The target is the bromodomain of the MYND-type zinc finger-containing chromatin reader Zmynd8, from Drosophila melanogaster.

Target sequence: VSVDLLSQLLSFALDRMKHVRGAHKLRSPLEVFPLTYKKFFVNPVSFESLAQCIRNGAYQSTDEFLSEVKWIQHNALILDAGDAKVEQASKAVVKVCRQEANEI

Starting minibinder sequence: SEAEAAFERLSDEADELIDAAIKIFPGLDRDEFRAEVRAKFIEDLENDPDRDELDEEDHGAMLRRPTFLLLMKHIKAAQ

Predicted structure:
């Protein structure tokens, strides 16, 4: 699969992920905690950083994209522990990503 | 159990995270904190309805979550 075609398909997947209920509440951990906690938050991924990487052709496979998307979920489960709507949104975002990646 | 085996495969990573936690809050007892992290990791993995879909990267992230949250609990308790 060419990088251009992959980028188009990932852009579609990202758009689907952004339309998940509550997706706008998913925050980057380094906006909240100082860098001394960085070891616990491996990748401060956001929808904007994913979009920029797609535009730059940074992903060579759907697995690379999914790996970064999973960090949105894992970071949200730490940042907003106890907020069921954020937790549900993060889980749904990853599920949509897996569904779209399987169709590619 | 499979959750216990998953933690053992991550033991080096766990020790790195625990080292980082102790640097942030030196009042932690290493052995007691490690046991808390292990117990919570196992509980979380066993109770995850999607556990059969999780890979090694997912397990690493599931290790970080209880380690961080338990660290925060200890810091708050020491106020």
């Amino acid at each position: 699969v060419s990088v251009d075609l992959l980028s188009q398909l990932l852009s579609f997947a990202l758009d689907r992920m952004k339309h998940v209920r509550g997706a706008h509440k998913l925050r980057s951990p380094l906006e909240v905690f100082p860098l001394t906690y960085k070891k616990f938050f491996v990748n401060p991924v956001s929808f904007e950083s994913l979009a920029q990487c797609i535009r730059n052709g940074a992903y060579q496979s759907t697995d690379e994209f999914l790996s970064e998307v999973k960090w949105i979920q894992h970071n949200a489960l730490i940042l907003d522990a106890g907020d069921a709507k954020v937790e549900q949104a993060s889980k749904a975002v990853v599920k949509v990503c897996r569904q779209e990646a399987n169709e590619i | 159990s499979e959750a216990e085996a998953a933690f053992e495969r991550l033991s080096d990573e766990a020790d790195e995270l625990i080292d980082a936690a102790i640097k942030i809050f030196p009042g932690l007892d290493r052995d007691e904190f490690r046991a808390e992290v292990r117990a919570k990791f196992i509980e979380d993995l066993e109770n995850d309805p999607d556990r059969d879909e999780l890979d090694e990267e997912d397990h690493g992230a599931m290790l970080r979550r209880p380690t961080f949250l338990l660290l925060m609990k200890h810091i708050k308790a020491a106020q």

All structures and changes in binding described here are computed predictions, not laboratory measurements.

How do the binder substitutions E to D at position 57 and R to M at position 64 affect affinity?

Result: Predicted affinity decreases, so the starting design remains the current lead. In its helix 3, E57 hydrogen-bonds to target S67 and W71, while R64 hydrogen-bonds to the target's K39 backbone and lies against F40, V42 and W71. The variant cannot be placed reliably, but aspartate has less reach and methionine cannot donate arginine's hydrogen bond.

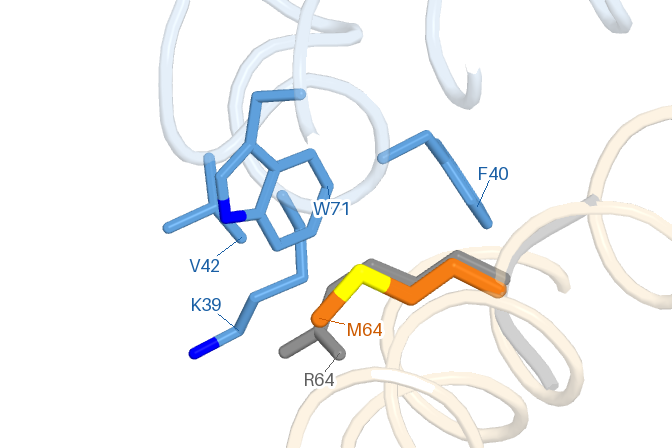
R to M at binder position 64, with the old side chain gray, the new one orange and target K39, F40, V42 and W71 blue. In every panel, a dashed line is a polar contact in that particular model; a bond that most other predictions lack is treated as absent in the text.

Is binding impaired by I to L at position 24 and F to Q at position 68?

Result: Yes, predicted binding is impaired. Binder I24, in helix 1, touches target Y37, and binder F68, in helix 3, nestles among target F33, Y37, F40, F41 and I78. No dependable complex emerges; polar glutamine probably suits this hydrophobic patch poorly.

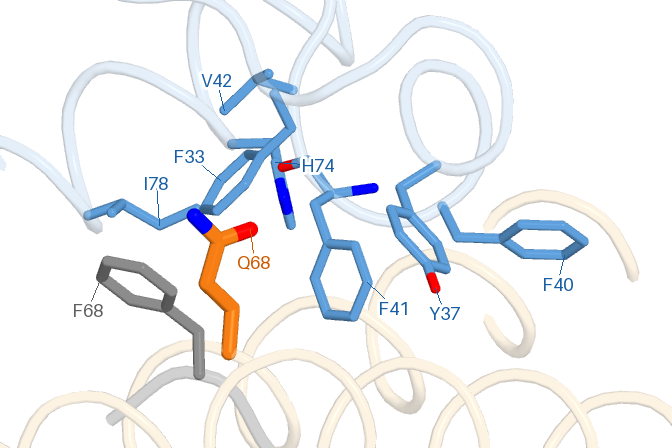
F to Q at binder position 68, with target F33, Y37, F40, F41 and I78.

What verdict would you give R to W at position 65 and F to V at position 68?

Result: Unfavourable; predicted binding goes down. Binder R65, in helix 3, lies along target L77 and I78. The variant's placement is uncertain, but rigid tryptophan may fit badly there, or valine may underfill the space left by binder F68.

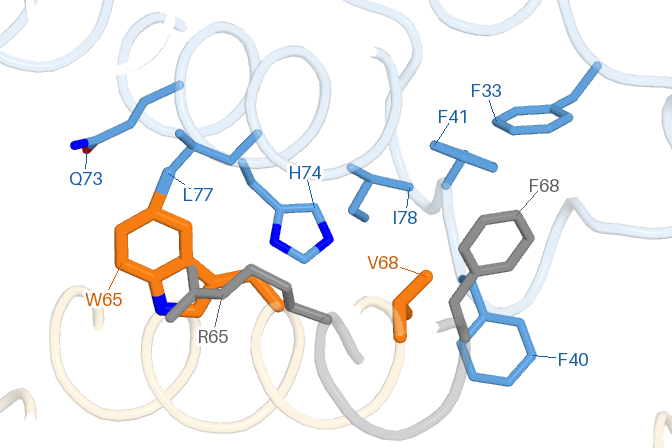
F to V at binder position 68 and R to W at position 65, with target F33, F41, L77 and I78.

What is the effect on affinity of A to R at position 21 and R to K at position 65?

Result: Modelled affinity decreases. Binder A21, in helix 1, only grazes target F40. Arginine might crowd that spot, or lysine might cover target L77 and I78 less well than binder R65, but there is no trustworthy structure to decide.

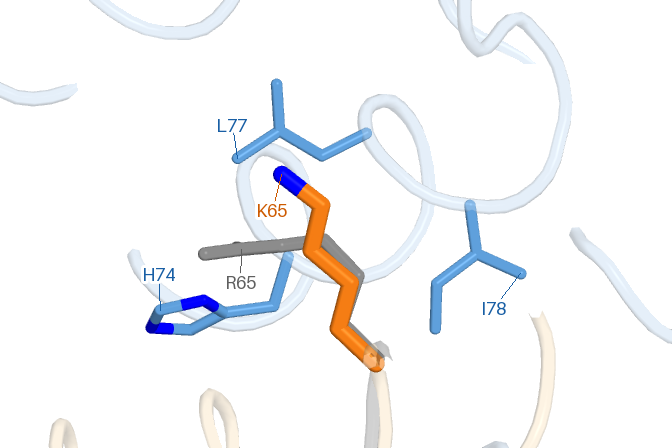
R to K at binder position 65, overlaid on the current lead's pose, with target H74, L77 and I78.

Does binding suffer with E to R at position 16 and D to L at position 55?

Result: Yes, it is predicted to weaken. Binder E16, in helix 1, forms a salt bridge with target K39, as does binder loop residue D55 with target K70. The new arrangement is unresolved, but neither replacement offers the negative charge these bridges need.

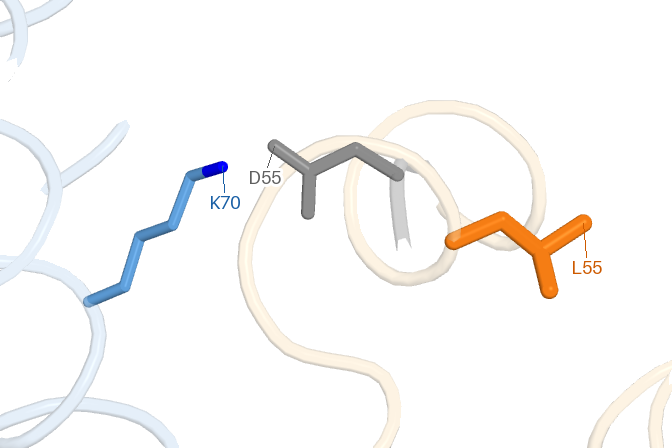
D to L at binder position 55, overlaid on the current lead's pose, with target K70.

How would you judge D to S at position 58 and M to F at position 72?

Result: Unfavourable; computed binding falls. In helix 3, binder D58 forms salt bridges with target K70 and R98, and binder M72 rests on target Y37. The variant has no reliable pose. Losing the charge is a plausible cause, though the bulkier phenylalanine may contribute.

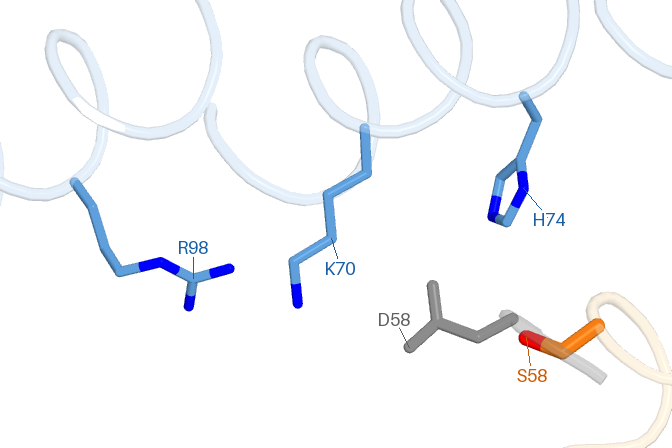
D to S at binder position 58, with target K70, H74 and R98.

How does affinity respond to G to F at position 60 and F to I at position 68?

Result: Predicted affinity increases, and this variant becomes the current lead. Binder position 60, in helix 3, makes no lasting target contact before or after. Binder I68 stays hydrophobic but keeps only target F41 and I78 as partners.

The binder also shifts. Its D50 and E57 gain salt bridges to target K95 and K70 respectively, and its R64 meets target F41. Meanwhile its L17 and A20 leave target K39, and its A61 leaves target W71. The gain may come from this repositioning, which cannot be assigned to either substitution alone.

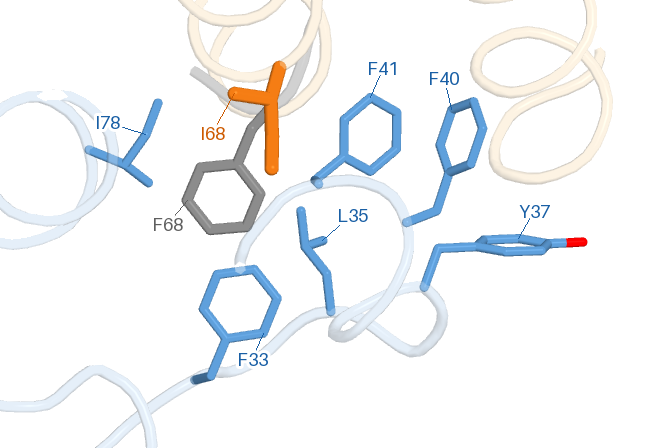
F to I at binder position 68, with target F33, Y37, F40, F41 and I78.

Is binding weakened by D to K at position 55 and E to F at position 57?

Result: Yes, predicted binding is severely impaired. Both binder acids pair with target K70, and binder E57 also hydrogen-bonds to target S67. No convincing pose is found, probably because these links are removed and a positive charge is brought near the target's lysine.

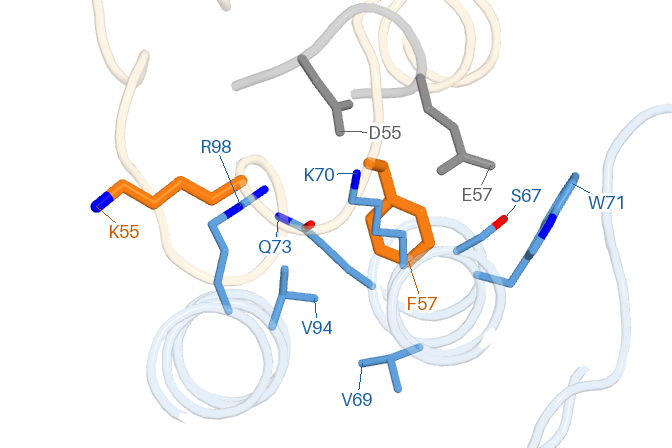
D to K at binder position 55 and E to F at position 57, overlaid on the current lead's pose, with target S67, K70 and W71.

What is your verdict on D to N at position 29 and R to K at position 64?

Result: Unfavourable; expected binding goes down. Binder loop residue D29 has no persistent target partner, whereas binder R64 lies against target F41, W71 and H74. The new geometry is uncertain, but lysine keeps the charge, hinting that arginine's flat guanidinium group matters among these rings.

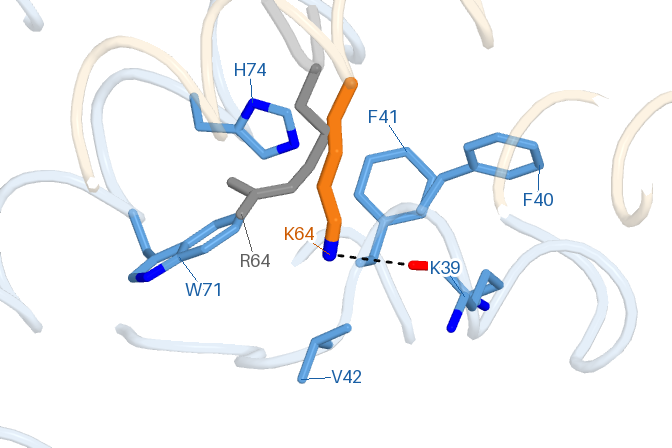
R to K at binder position 64, with target F40, F41, W71 and H74.

What happens to affinity with D to E at position 50 and R to E at position 64?

Result: Predicted affinity drops sharply. The binder's loop acid that pairs with target K95 grows longer, and its arginine against target F41, W71 and H74 becomes shorter and negative. The charge reversal seems the likelier cause, though the variant yields no credible complex to inspect.

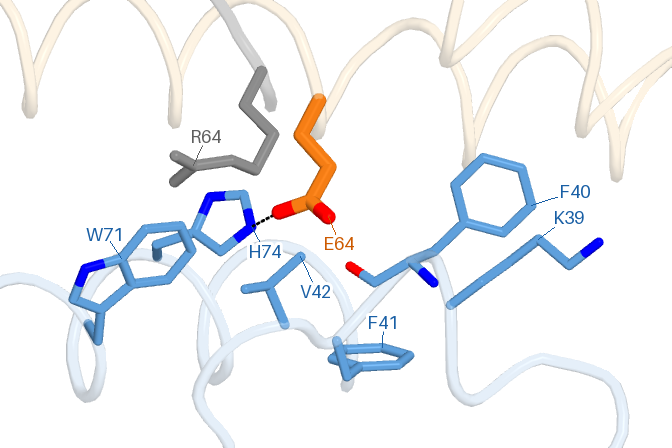
R to E at binder position 64, with target F40, F41, W71 and H74.

Is binding impaired by A to F at position 61 and T to V at position 67?

Result: Not at all; predicted binding is greatly enhanced, and both helix 3 substitutions enter the current lead. Binder A61 only brushes target H74, whereas F61 fits against target K70, W71 and H74. Binder T67 has no stable contact in the shifted pose, whereas V67 meets target F41.

Binder R64 also gains a hydrogen bond to the target's F40 backbone, and binder L69 reaches target A81. Burying more nonpolar surface probably explains the gain, though each substitution's share is unknown.

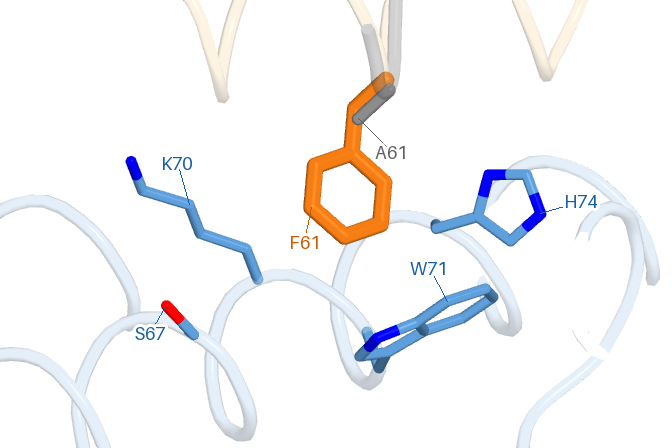
A to F at binder position 61, with target S67, K70, W71 and H74.

How would you rate L to V at position 54 and I to K at position 68?

Result: Strongly unfavourable; modelled binding falls steeply. Binder loop residue L54 only skims target R98, but binder I68 sits against target Y37, F41 and I78. The pose becomes uncertain, plausibly because burying a charge in that hydrophobic patch is costly.

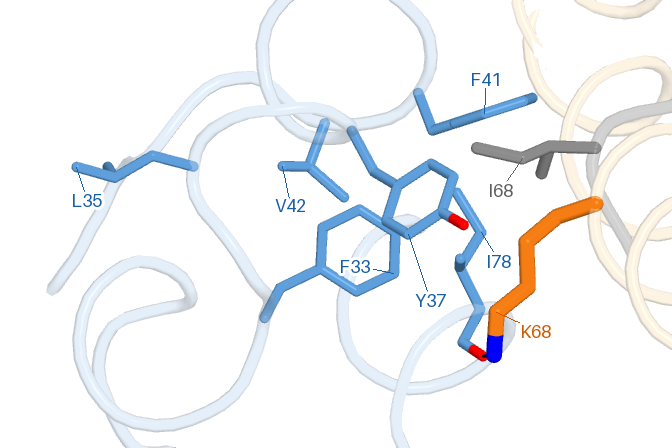
I to K at binder position 68, with target F33, Y37, F41 and I78.

How do S to E at position 11 and I to F at position 68 change affinity?

Result: Predicted affinity increases, and the current lead takes up both. Binder position 11, in helix 1, has no consistent target contact in either form. Restored binder F68 adds target F33 to Y37, F41 and I78, and binder M72 regains target Y37. The larger ring probably fills the patch better in this setting, although the added negative charge may also help.

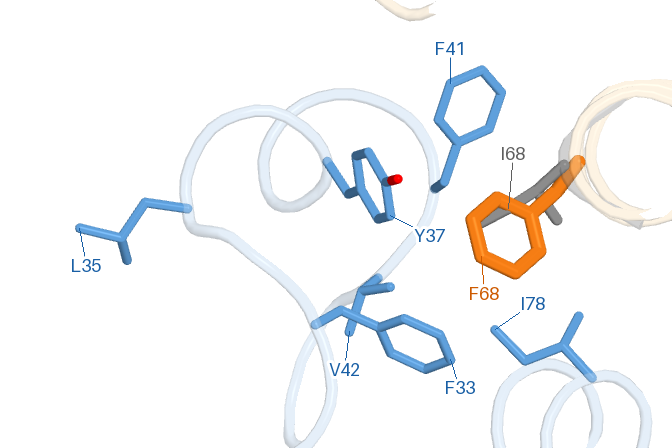
I to F at binder position 68, with target F33, Y37, F41 and I78.

Do D to Q at position 58 and R to L at position 64 impair binding?

Result: Yes, predicted binding is much weaker. Neutral glutamine cannot keep binder D58's salt bridges to target K70 and R98, and leucine cannot supply binder R64's hydrogen bond to the target's F40 backbone. Either loss could explain why no clear binding mode appears.

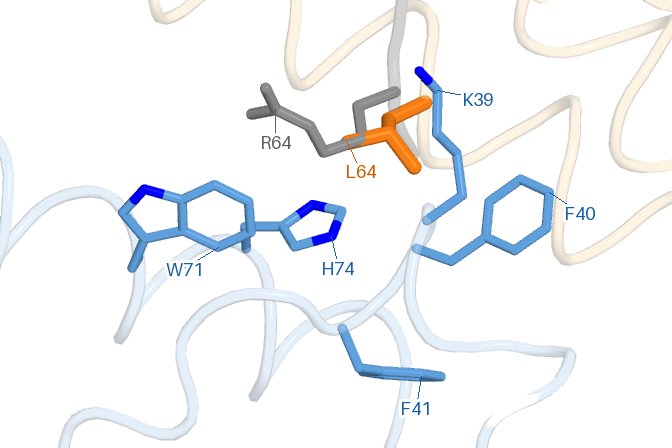
R to L at binder position 64, with target F40, F41, W71 and H74.

What verdict fits D to E at position 50 and D to R at position 55?

Result: Strongly unfavourable; computed binding drops a long way. In the current lead, loop residues D50 and D55 pair with target K95 and K70 respectively. The variant cannot be positioned with confidence, but arginine probably repels target K70, and the longer glutamate may meet target K95 less well.

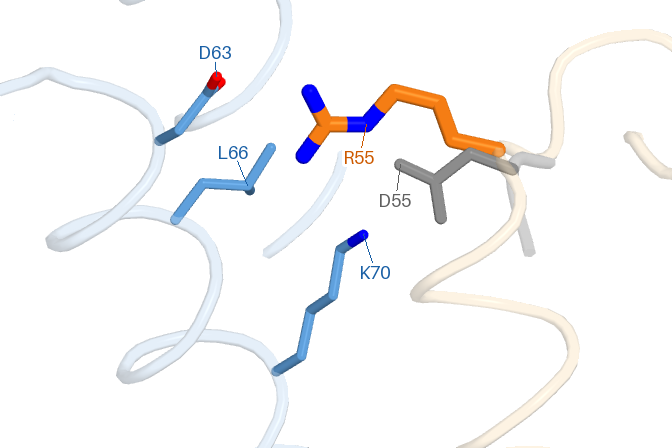
D to R at binder position 55, overlaid on the current lead's pose, with target D63, L66 and K70.

What effect do E to D at position 53 and R to I at position 64 have on affinity?

Result: Predicted affinity decreases greatly. Binder loop position 53 loses only marginal contact with target K95 and R98. Binder I64 still meets target F41 and H74, but gives up F40, its backbone hydrogen bond and W71. Binder D58 also stops resting against target K70. The losses at position 64 probably matter most.

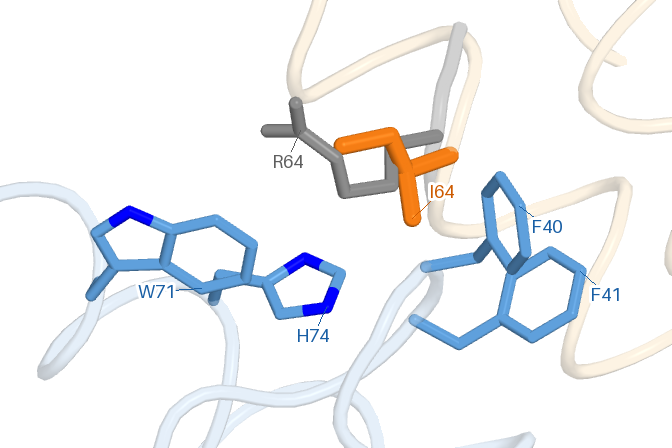
R to I at binder position 64, with target F40, F41, W71 and H74.

Is binding in the current lead impaired by E to D at position 57 and R to M at position 64?

Result: Yes, predicted binding is impaired, as it is in the starting design. Binder D57 keeps the salt bridge to target K70 but loses the hydrogen bond to target S67 and the close fit against both. Binder M64 retains only target W71. Both replacements appear to do just part of the original job.

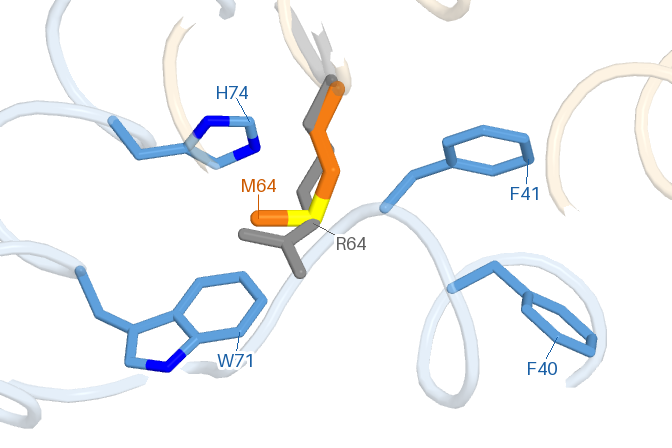
R to M at binder position 64, with target F40, F41, W71 and H74.

The best design overall carries S to E at position 11, G to F at position 60, A to F at position 61 and T to V at position 67, with F68 restored. Its interface is modelled with confidence, and it is predicted to bind far better than the start.

Final sequence: SEAEAAFERLEDEADELIDAAIKIFPGLDRDEFRAEVRAKFIEDLENDPDRDELDEEDHFFMLRRPVFLLLMKHIKAAQ

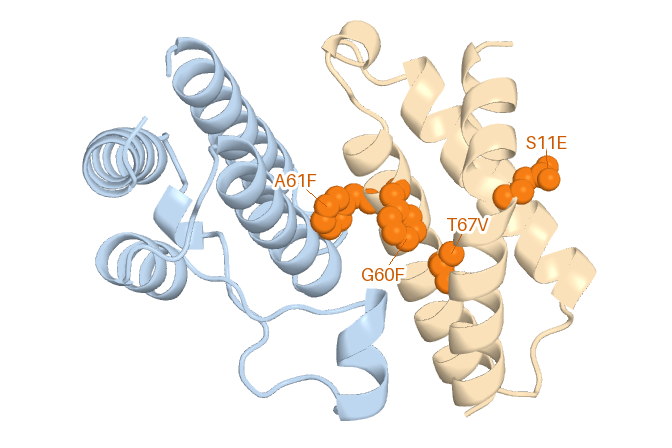
The whole final complex, with the target pale blue, the binder pale orange and side chains that differ from the start as orange spheres.

The predictions favour a binder whose helix 3 covers the target's aromatic surface, although the substitutions come in pairs, so individual roles are inferred. They point to an aromatic ring at binder position 61 against target K70, W71 and H74, and a small nonpolar side chain at 67 against target F41. Binder position 68 suits a large hydrophobic residue among target F33, Y37, F41 and I78: isoleucine can serve, but phenylalanine appears preferable in the later setting. Binder L17, A20, I24, R65, L69 and M72 supply the surrounding packing.

Arginine is favoured at binder position 64, where it both lies against the target's rings and hydrogen-bonds to its F40 backbone. So are acids facing the target's basic residues: binder D55, E57 and D58 around target K70, with binder D58, D50 and D48 paired to target R98, K95 and K91 respectively.

The predictions argue against replacing binder R64, even with lysine, placing a small, polar or charged residue at 68, shortening binder E57, and removing or reversing the negative charges around target K70.